The starting design was a 65-residue minibinder lying along a strand of its target, an anaphase-promoting complex subunit 4 WD40 domain-containing protein from Cyanophyceae. All structures and changes in binding described here were computed, and none was confirmed by measurement.

Target sequence: MESSRRRRSFDVQWQEHLSDYITAISWSKNPNLLAACSAAGEILLWQDIEEQSFLLQSAGKSSTDCLNFSSDGQFLAAGGQDGTLRIWSMNSLG

Starting design: QELDEEDEDYDPEYPGDIADVIMLYRKEEDGKSYLYVRVIRFKKDENGKFRPEKIIAEERLKQLN

Structure prediction before any mutation:
Amino acid sequence: MESSRRRRSFDVQWQEHLSDYITAISWSKNPNLLAACSAAGEILLWQDIEEQSFLLQSAGKSSTDCLNFSSDGQFLAAGGQDGTLRIWSMNSLG
Amino acid sequence: QELDEEDEDYDPEYPGDIADVIMLYRKEEDGKSYLYVRVIRFKKDENGKFRPEKIIAEERLKQLN
Repeated sequence: MESSRRRRSFDVQWQEHLSDYITAISWSKNPNLLAACSAAGEILLWQDIEEQSFLLQSAGKSSTDCLNFSSDGQFLAAGGQDGTLRIWSMNSLG
Repeated sequence: QELDEEDEDYDPEYPGDIADVIMLYRKEEDGKSYLYVRVIRFKKDENGKFRPEKIIAEERLKQLN
């Protein structure tokens, strides 16, 4: 018998986990985008207009430790523990 | 930004002892609707059940209405 009742003033719109600790997140406005990366090197992107997420980078050998959107949201840069730098154009994702 | 019992609803297919969950949620404040992001670290307790340990990050992102 369920006797307790949840009293929330909020509704979860989306949630996800990564396969290791989340090391950074970055938010961009206009367009609204959220990115998260992990110690396993995953990079997850959520797109407000699509209301869904996908994996920009799967787990690999080293951590992704830094994420930043450009000020206009057109590019996402990510820095790896191995010293690599990767840049994605948000207009050409597929 | 303290943890509460509402945040204990987590159901991972996850073999490790730690799970970081990122979520987007809508919250009503003063008659207005806002979008928030939260990262919650869950940790297995002595019985193997994931329990919220702490909020790693939380931020109000935008007003929806």

The binder's first strand paired with the target through backbone hydrogen bonds: binder Ile22 with target Glu16, Leu24 with Gln13 and Trp14, and Arg26 with Asp11. Nearby, binder Asp20 hydrogen-bonded to the backbone of the target's own Ile22. The second and third strands added hydrophobic contact with target Ile22, Ile25, Trp27 and Leu34. Each mutant was made from the running best, initially this design.

The A57G mutant was predicted to bind less avidly than the running best. Ala57, on the binder's third strand, had rested against target Ile25, and with glycine there the complex could not be placed reliably. Glycine removes a methyl group and loosens a strand, and either may have mattered.

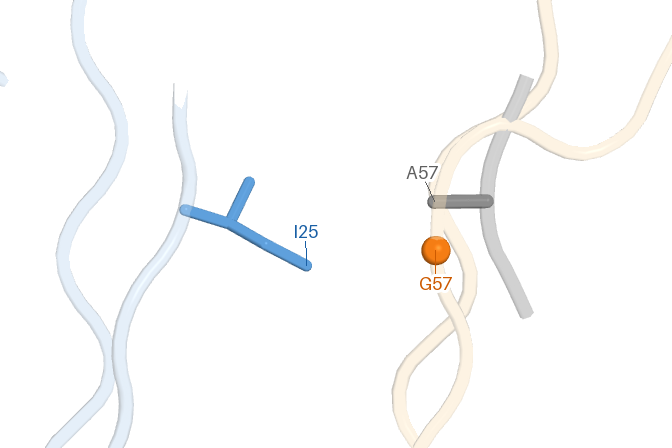
A57G beside target Ile25, with the old side chain in gray, the new one in orange and the target in blue. These views use one predicted model apiece and draw its polar contacts as dashes; a bond that most other predictions lack is treated as absent in the text.

The predicted affinity with R26H roughly equaled that of the running best. Like arginine, histidine kept the backbone pairing with target Asp11 and leaned on Gln13, to which it also made a hydrogen bond. Contacts came and went elsewhere for no net benefit, so Arg26 stayed.

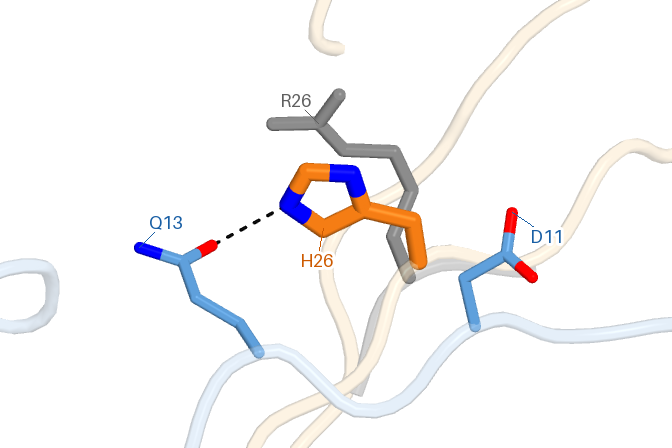
R26H with target Asp11 and Gln13.

What D20E+R26G did, in the model, was reduce binding. No dependable pose emerged, so the fate of the old contacts, Asp20 with target Tyr21 and Ile22 and Arg26 with Asp11 and Gln13, was unknown. Glycine could have made the pairing strand too flexible, but this mutant could not separate the two changes.

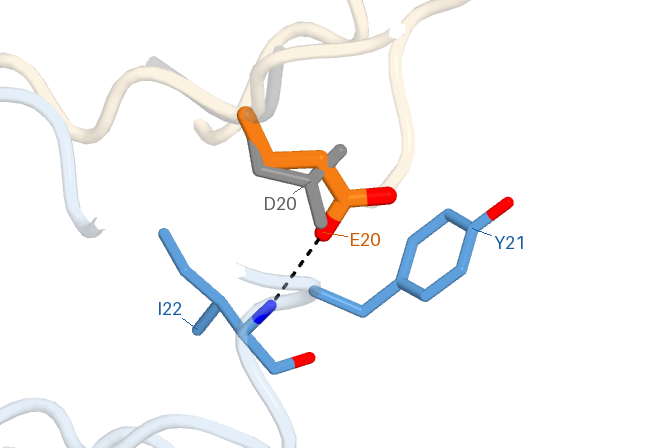
D20E with target Tyr21 and Ile22.

When A19L+D20E was assessed, it outperformed the running best in predicted binding. On the first strand, Ala19 had made no lasting contact, whereas the longer leucine reached target His17. Glu20 kept an acidic group, the contact with target Tyr21 and the hydrogen bond to the Ile22 backbone. The added surface against His17 may have helped, though neither change was tested alone. Both were carried forward, and this tolerance of glutamate cast suspicion on glycine in the previous mutant.

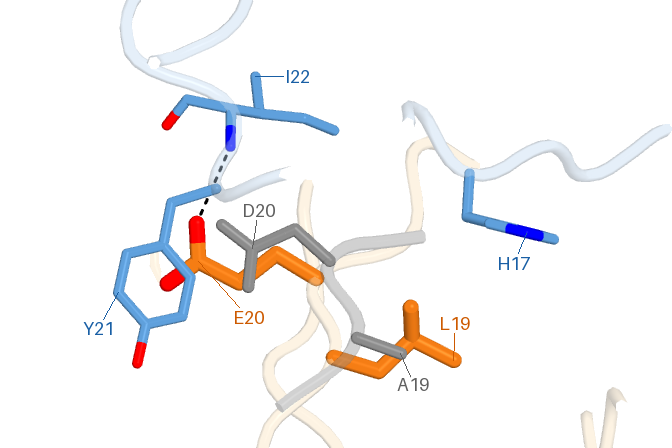
A19L+D20E with target His17, Tyr21 and Ile22.

The model estimated that K27L+V37I left binding about the same. Lys27 had touched target Phe10, and leucine touched Arg8 as well. On the binder's second strand, Val37 had been lying against target Ile25, while isoleucine met Trp14 and Leu34 instead. The rearranged contacts brought no evident advantage, and neither change was kept.

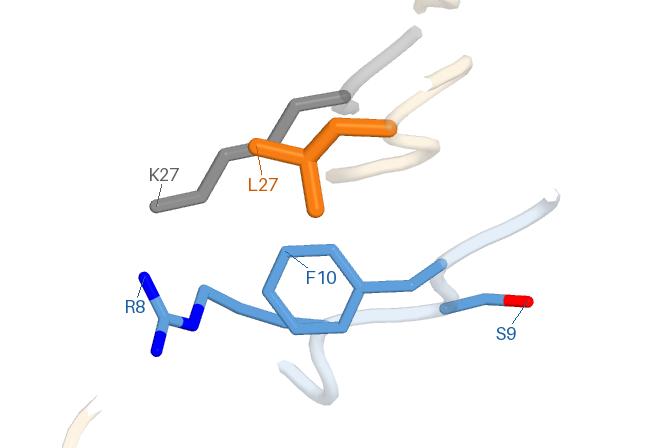
K27L with target Arg8, Ser9 and Phe10.

With L24D, predicted binding went down sharply. Leu24 sat in the middle of the paired strand, its side chain against target Gln13, Trp14 and Ile49. The aspartate mutant had no reliable pose. Putting a charge into this largely hydrophobic spot probably meant stripping water from it with little in return.

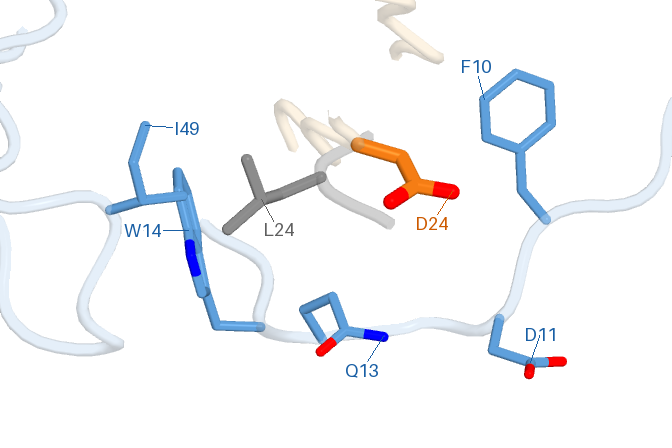
L24D with target Phe10, Asp11, Gln13, Trp14 and Ile49.

The I22W mutant was expected to bind far less avidly than the running best. Binder Ile22 had nestled among target Trp14, Glu16, Ile22 and Trp46, and tryptophan left no trustworthy complex to inspect. Its broad, rigid ring was probably too large for that space.

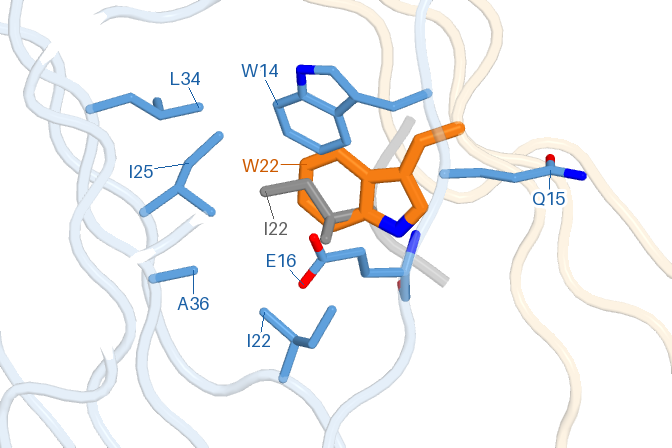
I22W laid onto the earlier design's pose, with target Trp14, Gln15, Glu16, Ile22, Ile25, Leu34 and Ala36.

The computed affinity with E20I trailed that of the running best by a wide margin. Glu20 had lain against target Tyr21 and hydrogen-bonded to the backbone of target Ile22. An isoleucine side chain cannot form that bond, which may be why the model found no convincing placement.

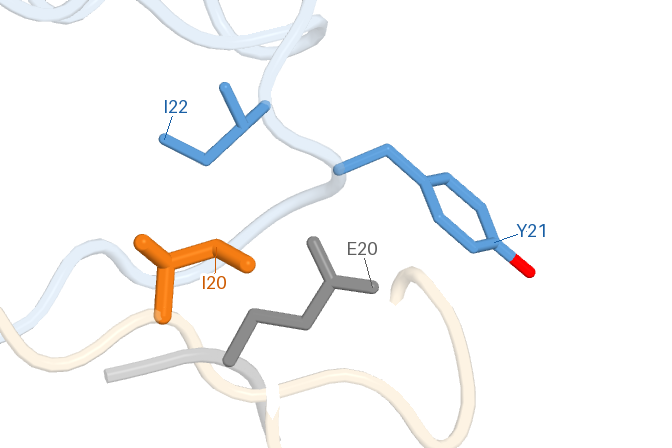
E20I with target Tyr21 and Ile22.

What Y14K+I22V did was lower predicted binding. Tyr14, in a binder loop, had touched target His17 and hydrogen-bonded to the Ser19 backbone, but lysine held no steady contact. Val22 retained the backbone pairing with target Glu16 and side-chain contact with Trp14, while losing target Ile22 and Trp46. Elsewhere, binder Tyr10 left target Gln15, and new contacts with target Leu18 and Tyr21 did not compensate. Either the missing ring or the smaller side chain could have been responsible.

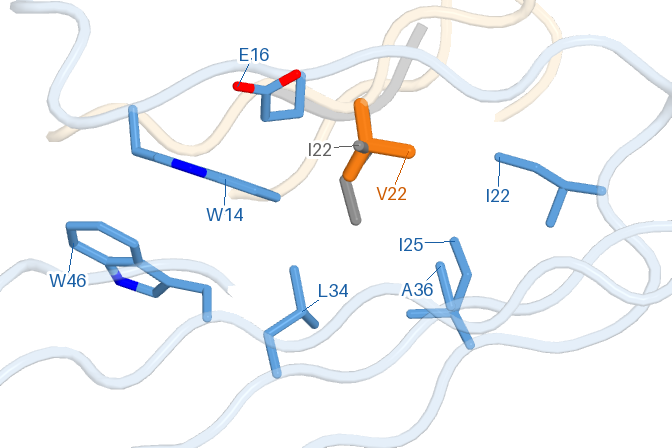
I22V with target Trp14, Glu16, Ile22, Ile25, Leu34, Ala36 and Trp46.

On assessment, E20F+L24Y was predicted to underperform the running best badly. No pose could be trusted. Phenylalanine lacked the group with which Glu20 had bonded to the target backbone, and tyrosine may have crowded the space Leu24 filled beside target Trp14. The blame could not be divided between them.

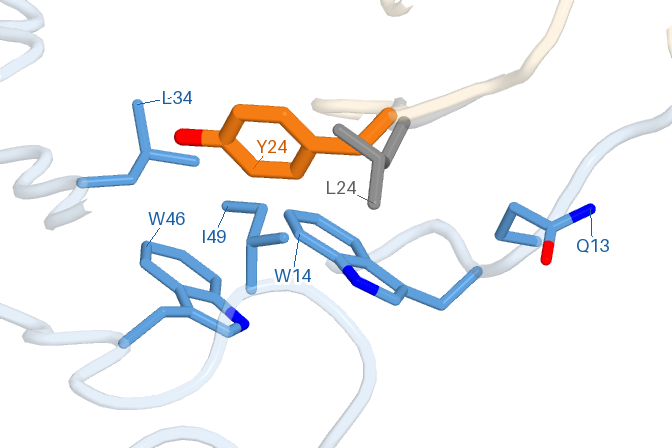
L24Y laid onto the earlier design's pose, with target Gln13, Trp14, Leu34, Trp46 and Ile49.

The model estimated that E20L greatly diminished binding, and it again gave no dependable complex. Leucine is close to glutamate in size but has no polar tip. Together with the isoleucine and phenylalanine mutants, this suggested that covering target Tyr21 was not enough without the hydrogen bond to the Ile22 backbone.

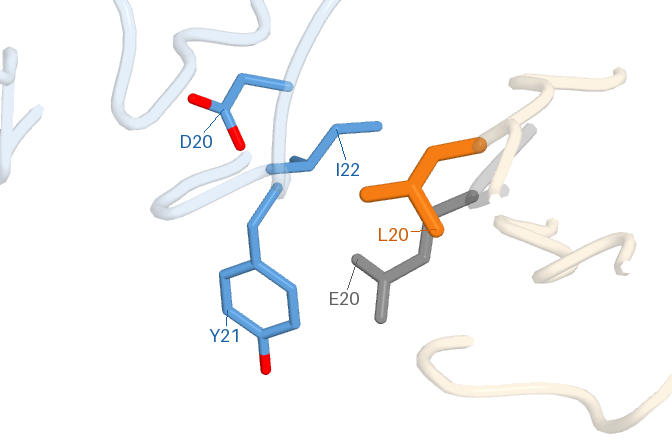
E20L with target Asp20, Tyr21 and Ile22.

With L24I, expected binding went down. The backbone pairing with target Gln13 and Trp14 survived, and the side chain still met Trp14, but it traded Gln13 and Ile49 for Leu34. Binder Ile22 also lost touch with Trp14. Isoleucine is as hydrophobic as leucine but branches nearer the backbone, so shape seemed to matter here too.

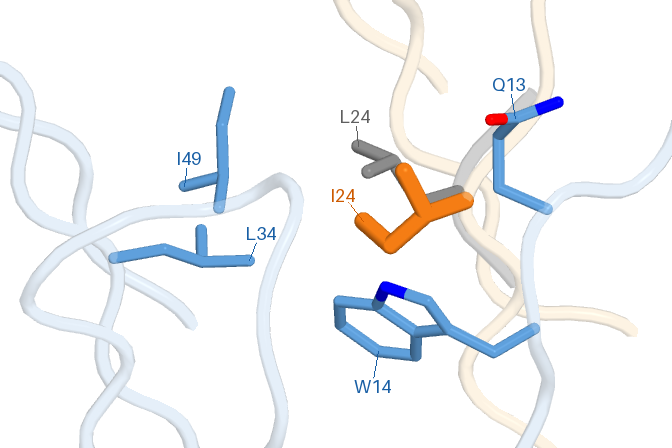
L24I with target Gln13, Trp14, Leu34 and Ile49.

The L24N mutant was predicted to bind much less avidly than the running best, and its position on the target was uncertain. Asparagine resembles leucine in outline and carries no charge, so charge alone was unlikely to explain the earlier aspartate result. The surface around target Trp14 and Ile49 apparently disfavored polar groups more generally.

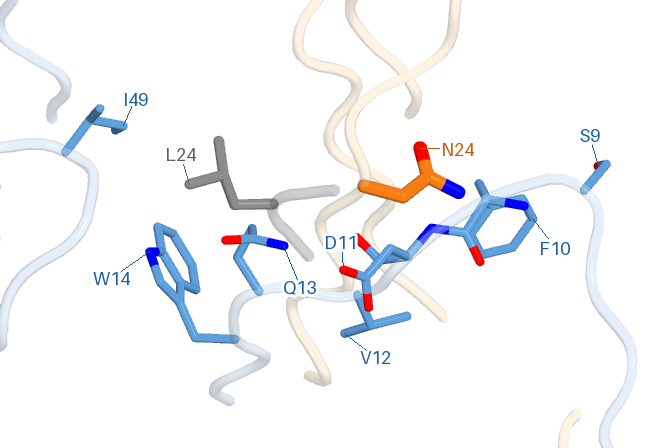
L24N laid onto the earlier design's pose, with target Ser9, Phe10, Asp11, Val12, Gln13, Trp14 and Ile49.

The modelled affinity with E28R exceeded that of the running best. Both glutamate and arginine, toward the end of the first strand, only grazed target Ser9, while farther away binder Tyr14 gained contact with Ser19. The local contacts did not explain the improvement. Arg28 joined Leu19 and Glu20 in the running best.

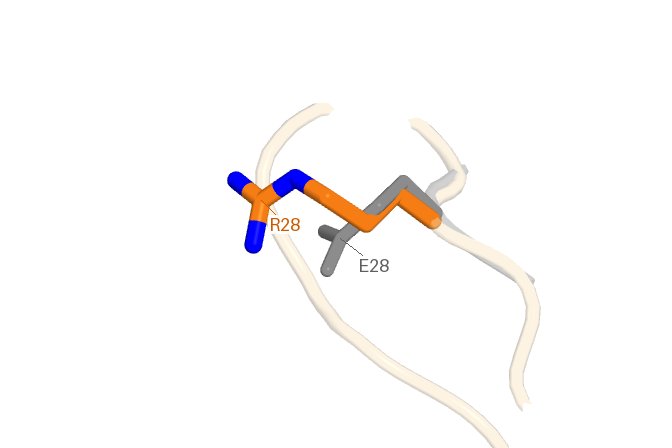
E28R, with no target residue close enough to be drawn.

What K27V did, according to the prediction, was boost binding. Valine lay against target Phe10, as lysine had. Binder Glu29 gained contact with target Arg8 and Val39 with Ile25, although Met23 lost target Val12 and binder Arg38 came close to the like-charged Arg8. Valine favors strands and may have steadied this one, which could explain why the earlier leucine, tried alongside V37I, gave no such gain. Val27 was carried forward.

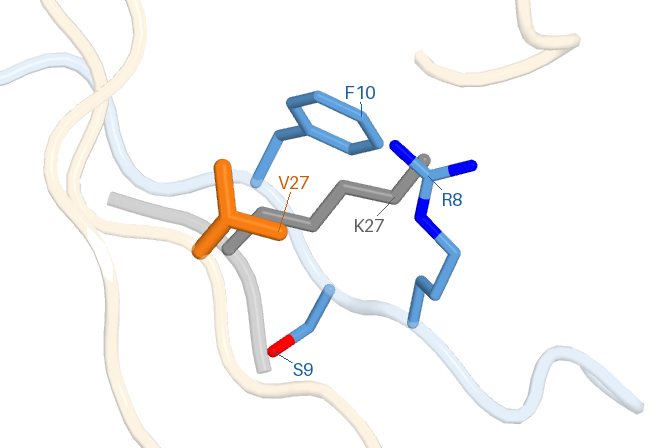
K27V with target Arg8, Ser9 and Phe10.

When E8Q+Q63R was assessed, its predicted binding was much like that of the running best. Glu8, in a binder loop, had only brushed target Val12, and glutamine made no persistent contact. Position 63, on the third strand, made none with either side chain. Both seemed peripheral, and the changes were dropped.

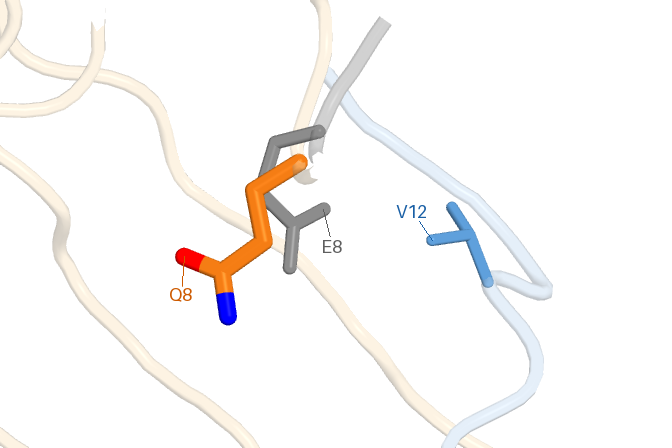
E8Q with target Val12.

The model estimated that Y25F+E29A diminished binding. Phenylalanine kept the contacts Tyr25 had made with target Phe10 and Val12, but alanine scarcely reached target Arg8, where Glu29 had rested. Binder Asp4 and Val27 both lost Phe10, while Glu6 gained it and Met23 regained Val12. Removing an acid beside an arginine was a plausible cost, though the missing tyrosine hydroxyl could also have contributed. Neither change was kept.

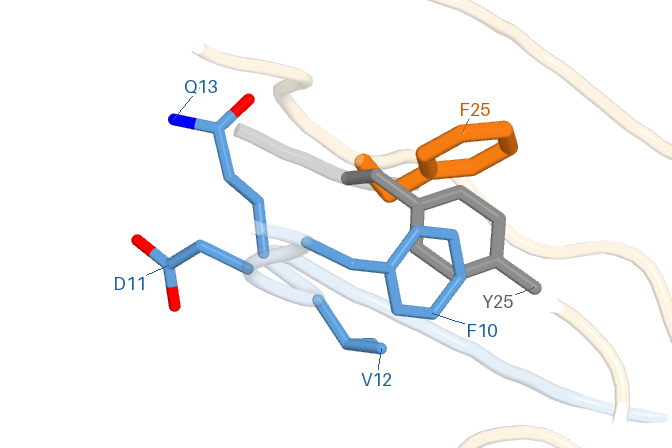
Y25F with target Phe10, Asp11, Val12 and Gln13.

The best design overall therefore carried A19L+D20E+K27V+E28R. It was predicted to bind far better than the start, with a confidently modelled interface.

Final design: QELDEEDEDYDPEYPGDILEVIMLYRVREDGKSYLYVRVIRFKKDENGKFRPEKIIAEERLKQLN

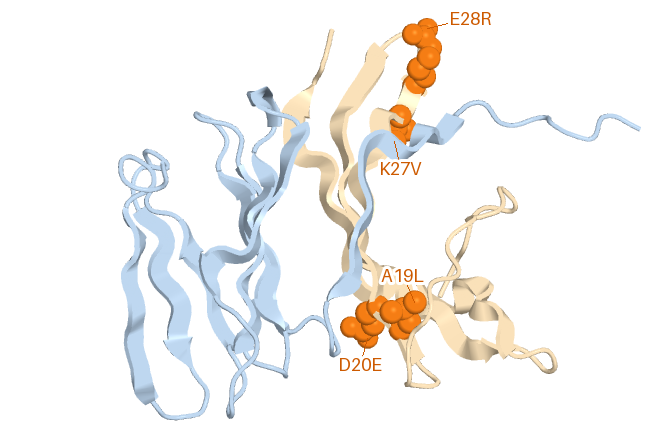
The whole final complex, with the target in pale blue, the binder in pale orange and the side chains that differ from the start as orange spheres.

For this target, the predictions favored a binder strand paired with the stretch from Ser9 to Glu16, through the backbones of binder residues 22, 24, 26 and 28. The clearest side-chain preferences were an acid at binder position 20, bonding to the backbone of target Ile22, and closely fitting hydrophobic residues beside target Trp14: isoleucine at 22 and leucine at 24. Valine at 27, against target Phe10, was favored over lysine, as was arginine over glutamate at 28, for less clear reasons. Leu19 and Tyr14 near target His17, and Glu29 near Arg8, looked worth keeping, though their evidence came only from paired changes.

The predictions argued against hydrophobic residues at binder position 20, tryptophan at 22, and polar or differently branched residues at 24. Glycine fared poorly at 57, and possibly at 26, although histidine was tolerated there. Extra hydrophobic bulk was no general recipe, since the favored side chains were those that seemed to match the shape and polarity of their own patch of the target.